A methionine on a helix of the target, a bacterial SCP2 sterol-binding domain-containing protein, lies at the middle of the site bound by the starting nanobody (VHH). All binding effects described here are predicted by computation, as are the structures, and none is measured.

Target sequence: MSEVSELFDQMASRFDADEWGGTEATMEFNITGDDGGTWTAHIEDGSLRVEEGPAEEPTMSLTCSAEDFVKIANGELNGVNAFMMGKLKIDGEMSLAMKLQTLLS

Starting nanobody: QVQLQESGGGLVQAGGSLRLSCVASGRDYRMYVVVWFRQAPGKERKFVAAINPEKTLYAESVKGRFTISRDNAKNTVHLQMNSLKPEDTAVYYCHSQDDESYPSYWGKGTQVTVSS

Predicted structure:
């Protein structure tokens, strides 16, 4: 099991309903490189569901290398800095990217 | 050795304006990504605005009131803060990171206090 897949498996345990309350989102994560893949996180009614595979109509899509994704989860790379450095490509709502750190760490 | 220094903080009444500056020492270091963060007493450090050569990004709470800009000739980044509110009271830090694996640099912060 890859480090990336473990991050997605653990995402539900890190989810904070108070922080994400009132948010409805379908967030597609396209993780490139070795140990990458595609995951989709669904946030609705103060709960989170994560599945492997793409979303049909995501509200946000994120593209990032596996290496950089792990660095963001470990706190070695701030998500805003990653976006401004071109390490994250984001389509959709940017406000969701600012909260990404809390889902991963 | 690179050091960042913020300036331009102070006390201002609500509705007023301040202009913060962030300058890097060391003429060989050019700020590529610059991010302003702020930290209110007892709270976590939060994103305010960011700039690189191609784009800017703002926190929703400051859009339309704050403007980030850069002066490449002086290797300086500015944060123009208009229509200030008491909620903007915080220590403001500039942060710069060059490409990828380079170390990041923080300033020591400048206090902004907005009175009602």
């Amino acid at each position: 099991m890859s480090e990336v897949s473990e991050l997605f498996d653990q995402m539900a345990s890190r989810f904070d309903a108070d922080e994400w309350g009132g948010t409805e989102a379908t967030m597609e994560f396209n993780i490139t490189g070795d140990d990458g893949g595609t995951w989709t996180a669904h946030i609705e009614d103060g709960s989170l569901r994560v599945e492997e595979g793409p979303a049909e109509e995501p509200t946000m899509s994120l593209t990032c290398s596996a290496e950089d994704f792990v660095k963001i989860a470990n706190g070695e790379l701030n998500g805003v800095n990653a976006f401004m450095m071109g390490k994250l490509k984001i389509d959709g709502e940017m406000s969701l990217a600012m909260k990404l750190q809390t889902l991963l760490s | 050795q690179v050091q960042l220094q913020e300036s331009g903080g102070g006390l201002v009444q609500a509705g007023g304006s301040l202009r913060l500056s962030c300058v890097a020492s060391g003429r060989d270091y050019r700020m590529y990504v610059v991010v302003w963060f702020r930290q209110a007493p007892g709270k976590e450090r939060k994103f305010v605005a960011a700039i690189n050569p191609e784009k800017t990004l703002y926190a929703e709470s400051v859009k339309g009131r704050f403007t980030i800009s850069r002066d490449n000739a002086k290797n300086t980044v500015h944060l123009q803060m208009n229509s200030l509110k008491p909620e903007d009271t915080a220590v403001y830090y500039c942060h710069s990171q060059d490409d990828e694996s380079y170390p990041s640099y923080w300033g020591k912060g400048t206090q902004v206090t907005v009175s009602s």

Numbering is sequential along each chain, with no antibody scheme. The methionine is the target's M84, surrounded by the binder's V33 in CDR1 and A50, N52, K55 and L57 in CDR2. Framework residue F47 rests on the target's V80 and M98, while Q97 in CDR3 hydrogen bonds to the target's N81 and lies against M85. Each variant makes one replacement in the reference, meaning the best design so far, and is compared with it.

S to T at position 101, in CDR3, is predicted to leave binding about the same. The serine only grazes the target's K87, and the threonine makes no lasting contact, so little is lost. The starting design remains the reference.

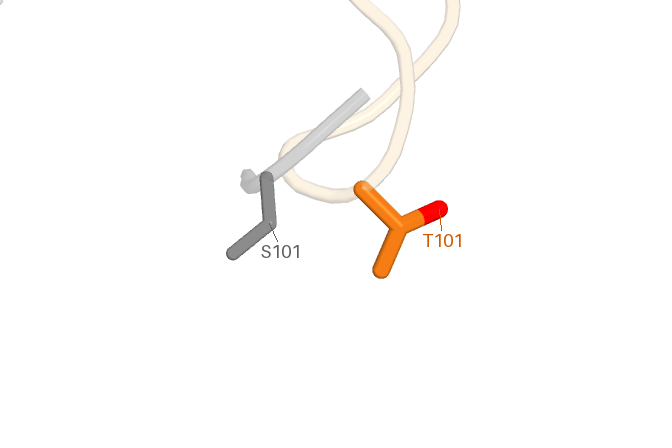
S to T at position 101, with the old side chain gray and the new one orange; target residues, blue in these close-ups, are too distant to be drawn here. Each close-up shows one of several predicted models, with close polar atoms joined by dashes; the text goes by what most predictions agree on, which may be fewer bonds.

With Y to Q at position 58, in CDR2, no real change in binding is expected. The tyrosine brushes the target's M98 and the glutamine stays clear of the target, which suggests that the ring contributes little.

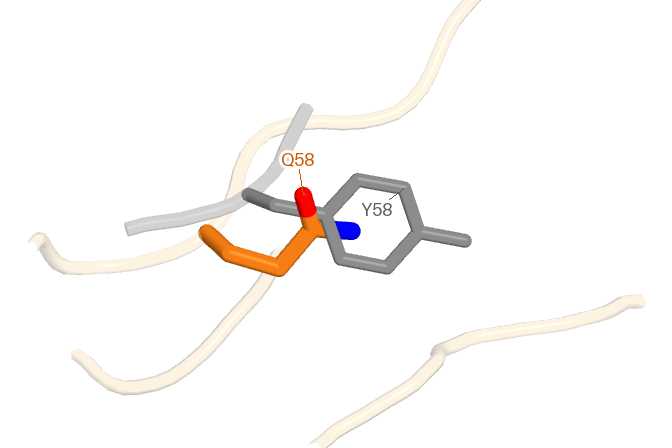
Y to Q at position 58, with no target residue near enough to draw.

N to L at position 52, in CDR2, is predicted to impair binding severely. The asparagine lies against the target's M84 and hydrogen bonds to its backbone. Leucine is similar in size but cannot make that bond, which probably explains why no reliable binding pose emerges.

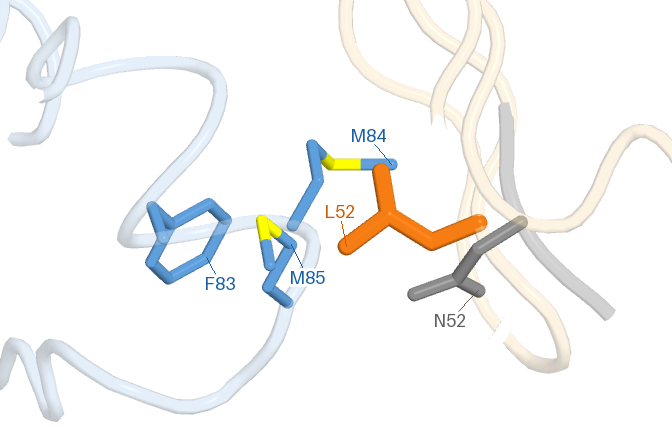
N to L at position 52, laid onto the reference pose beside the target's F83, M84 and M85.

Replacing D with L at position 99, in CDR3, makes little difference to predicted binding. Both side chains only skim the target's M85, so trading a charge for a hydrophobic group adds no real packing.

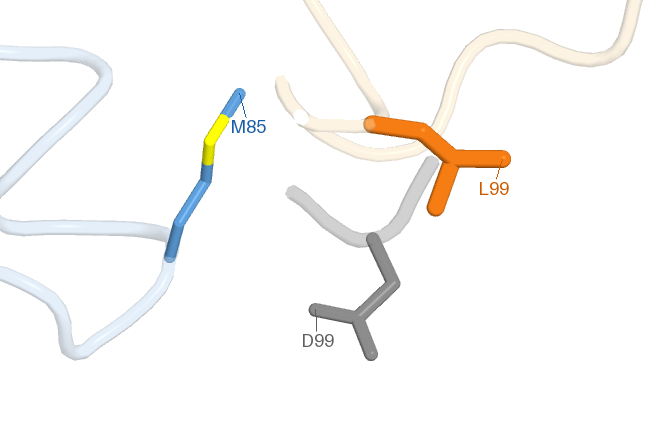
D to L at position 99, with the target's M85.

V to L at position 33, in CDR1, is expected to give a weaker binder. Valine sits against both M84 and M85 of the target, whereas leucine keeps M84 but meets N81 in place of M85. The longer side chain seems to fit less well, exchanging a hydrophobic partner for a polar one.

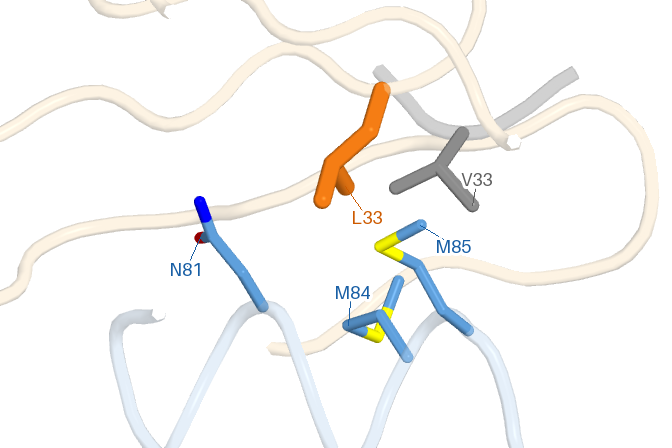
V to L at position 33, with the target's N81, M84 and M85.

V to Q at position 35, in CDR1, has a roughly neutral predicted effect. Where valine just reaches the target's N81, glutamine hydrogen bonds to it and also leans on V80. Meanwhile the binder's L57 shifts from M84 to V80, possibly offsetting the gain. The reference is unchanged.

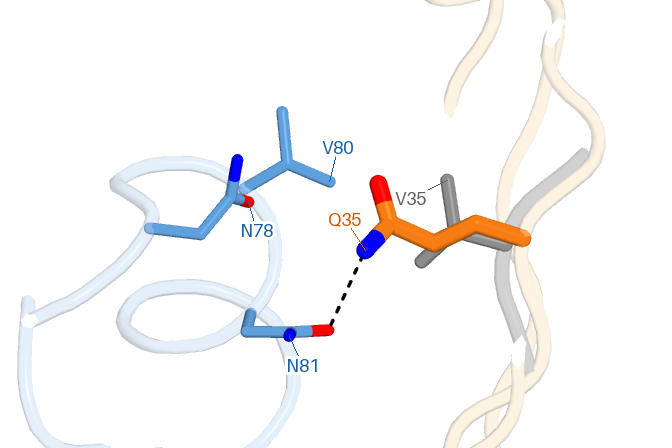
V to Q at position 35, with the target's N78, V80 and N81.

S to Y at position 96, in CDR3, is predicted to improve binding. Neither residue holds a contact with the target, but the binder's Q97 now packs against L77 and N81, and its Y102 against L77. The tyrosine probably acts indirectly, by shaping the loop. This variant becomes the reference.

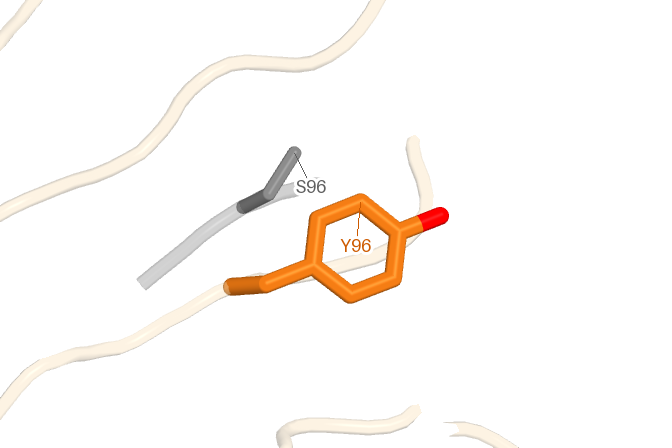
S to Y at position 96, with no target residue near enough to draw.

The variant with L to G at position 57, in CDR2, is expected to be a much weaker binder. Leucine covers the target's F83, M84 and M94. Glycine has no side chain to bury against this hydrophobic patch, and the complex can no longer be modelled with confidence.

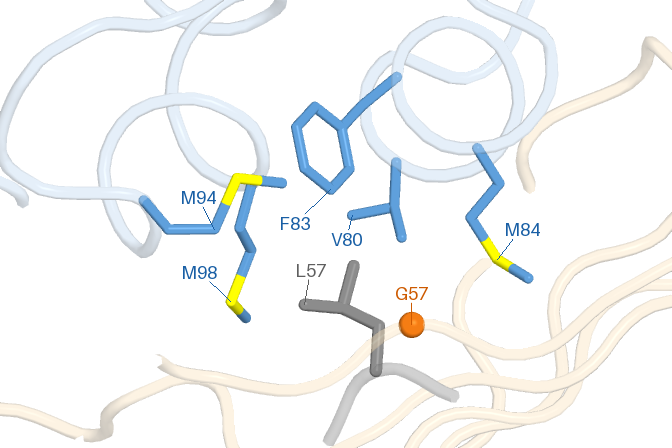
L to G at position 57, with the target's V80, F83, M84, M94 and M98.

Y to L at position 96 is predicted to impair binding sharply. Leucine, like tyrosine, stays off the target, yet the binder's Q97 loses L77 and a hydrogen bond to the backbone of E76, and its V35 leaves V80. Hydrophobicity alone appears insufficient here; the loop may depend on the shape of the tyrosine ring.

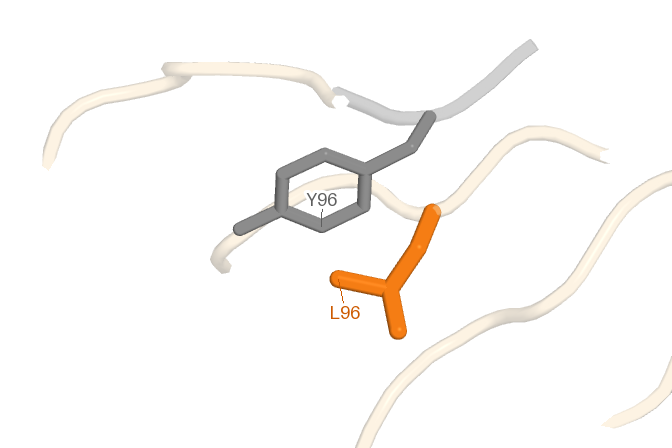
Y to L at position 96, with no target residue near enough to draw.

For D to A at position 98, in CDR3, a far weaker binder is expected. The aspartate has only a glancing contact with the target's M85, and alanine has no steady one. However, neighbouring Q97 loses L77 and its hydrogen bonds to the target backbone at E76 and N78, suggesting that the aspartate holds the loop in place.

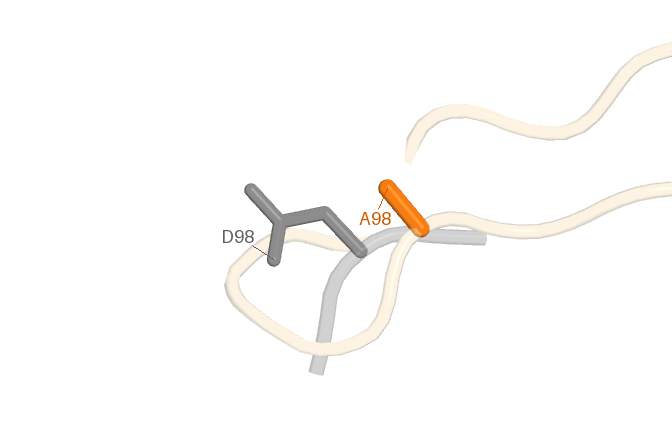
D to A at position 98, with no target residue near enough to draw.

H to Q at position 95, in CDR3, is predicted to impair binding. Both residues hydrogen bond to the target's N81, but with glutamine the binder's V35 leaves V80, and Q97 lets go of L77 and the N78 backbone. The rigid histidine ring may position its neighbours in a way that a flexible amide does not.

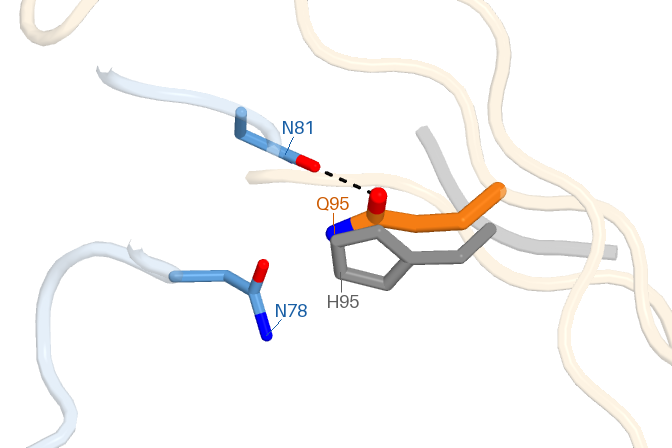
H to Q at position 95, with the target's N78 and N81.

Y to D at position 102, in CDR3, yields what is expected to be a weaker binder. The tyrosine hydrogen bonds to the target's D68 and K87 and lies against K71, L77 and K87. The short aspartate keeps none of this, despite the nearby lysines. The binder's Q97 also loses its packing on N81, and D99 its packing on M85.

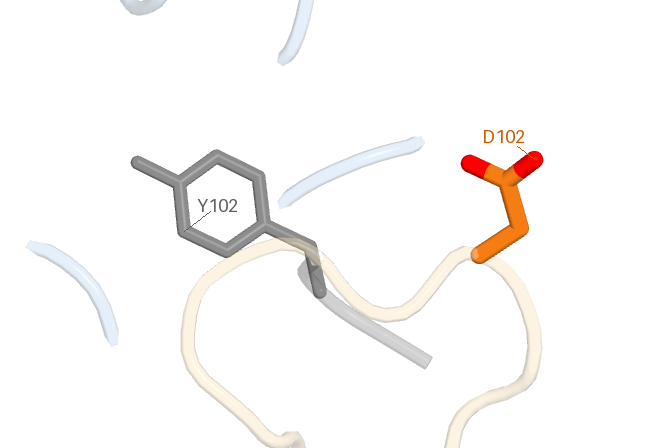
Y to D at position 102, with the reference binder laid onto the new pose and no target residue near enough to draw.

Predicted binding falls steeply with A to F at position 50, in CDR2. Alanine already touches the target's M84, so there is probably no room for a phenyl ring. The variant has no dependable pose.

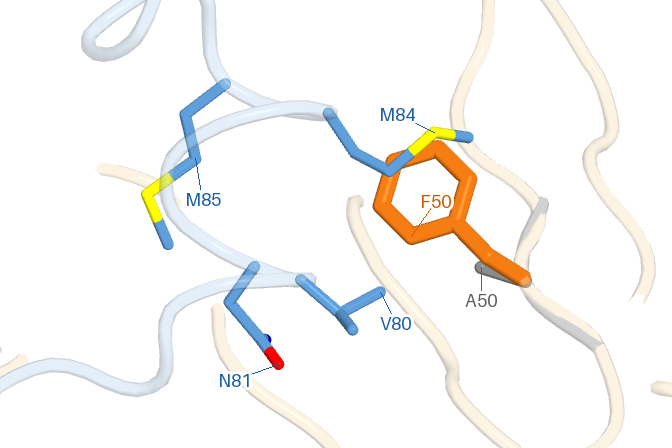
A to F at position 50, laid onto the reference pose beside the target's V80, N81, M84 and M85.

Y to V at position 102 is predicted to impair binding. Valine retains none of the tyrosine's contacts, and the binder's Q97 loses its hold on the target's E76, L77 and N78. As with aspartate, the side chain seems too short to do the work of the ring and its hydroxyl.

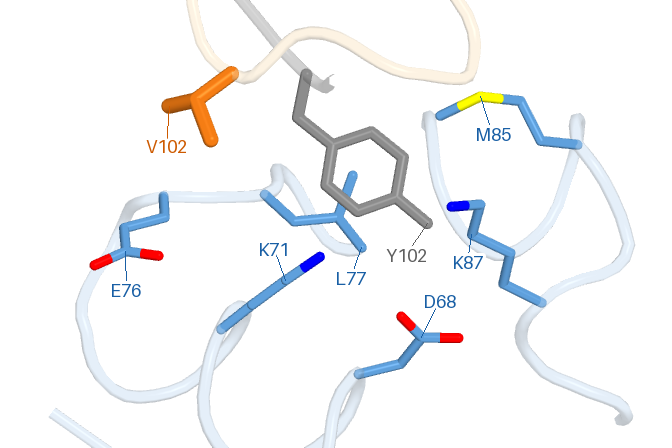
Y to V at position 102, with the target's D68, K71, E76, L77, M85 and K87.

S to T at position 101, now in the presence of Y96, is expected to give a stronger binder. Neither residue engages the target, but the adjacent Y102 gains packing against the target's D68 and M85 while giving up its hydrogen bond to K87. The same replacement is neutral in the starting design, so its value apparently depends on the loop shape that Y96 sets. It is carried into the reference.

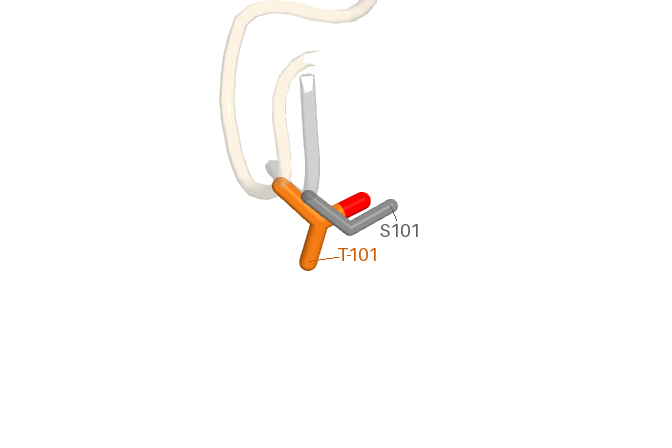
S to T at position 101, with no target residue near enough to draw.

D to T at position 28, in CDR1, is predicted to improve binding. Neither side chain has a lasting contact with the target, and the only change elsewhere is that the binder's V35 leaves V80. The contacts do not explain the gain. This variant becomes the reference.

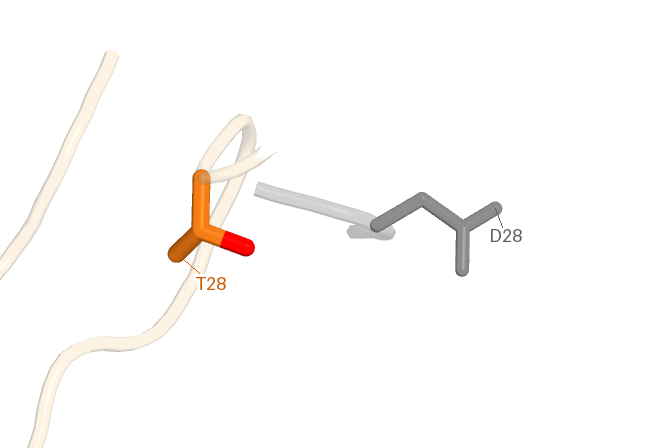
D to T at position 28, with the reference binder laid onto the new pose and no target residue near enough to draw.

A much weaker binder is expected from H to A at position 95. Alanine cannot make the histidine's hydrogen bond to the target's N81, and no trustworthy pose is found. Glutamine keeps that bond and costs less, so both the bond and the ring probably matter.

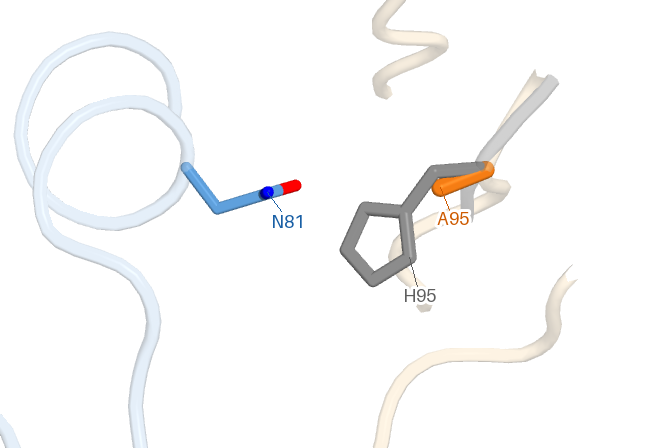
H to A at position 95, laid onto the reference pose beside the target's N81.

D to E at position 99 leaves predicted binding essentially level. Either residue rests on the target's M85 and hydrogen bonds to K87 through its own backbone, a bond that needs no particular side chain. The binder's V35 regains V80 without evident benefit, and the reference stays as it is.

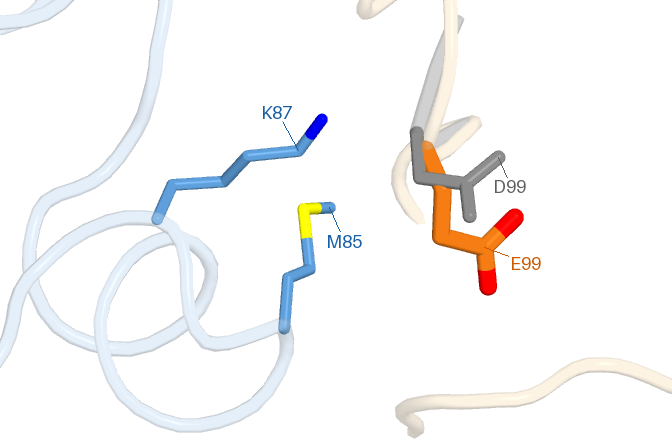
D to E at position 99, with the target's M85 and K87.

The best design overall carries S to Y at position 96, S to T at position 101 and D to T at position 28. It is expected to be a much stronger binder than the starting design, and its interface is modelled with confidence, although none of these replacements makes a steady contact with the target itself.

Final nanobody: QVQLQESGGGLVQAGGSLRLSCVASGRTYRMYVVVWFRQAPGKERKFVAAINPEKTLYAESVKGRFTISRDNAKNTVHLQMNSLKPEDTAVYYCHYQDDETYPSYWGKGTQVTVSS

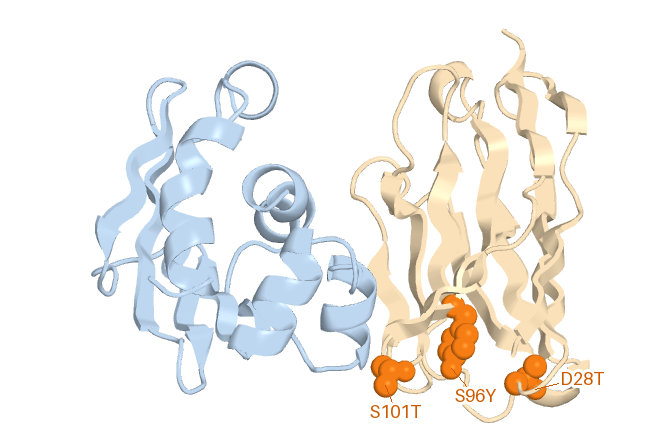
The whole final complex, with the target pale blue, the binder pale orange and the side chains that differ from the start as orange spheres.

The predictions favor a close fit around the target's M84 and its hydrophobic neighbours. On the binder, that means a small residue at position 50, a compact valine at 33, an asparagine at 52 to bond with the target backbone, and a substantial hydrophobic side chain such as leucine at 57. The binder's F47 and K55 also cover this patch, though no variant tests them.

On the more polar side of the site, they favor a CDR3 that presents H95 to the target's N81, Q97 to the E76 to N78 loop, and Y102 to D68, K71, L77, M85 and K87. The binder's Y96, D98 and T101 appear to support that arrangement indirectly, and T28 is favored for reasons that remain unclear. Positions 35, 58 and 99 tolerate the replacements tried. The predictions argue against adding bulk at 33 or 50, removing the polar group at 52, stripping the side chain at 57 or 98, and giving up the rings at 95, 96 or 102.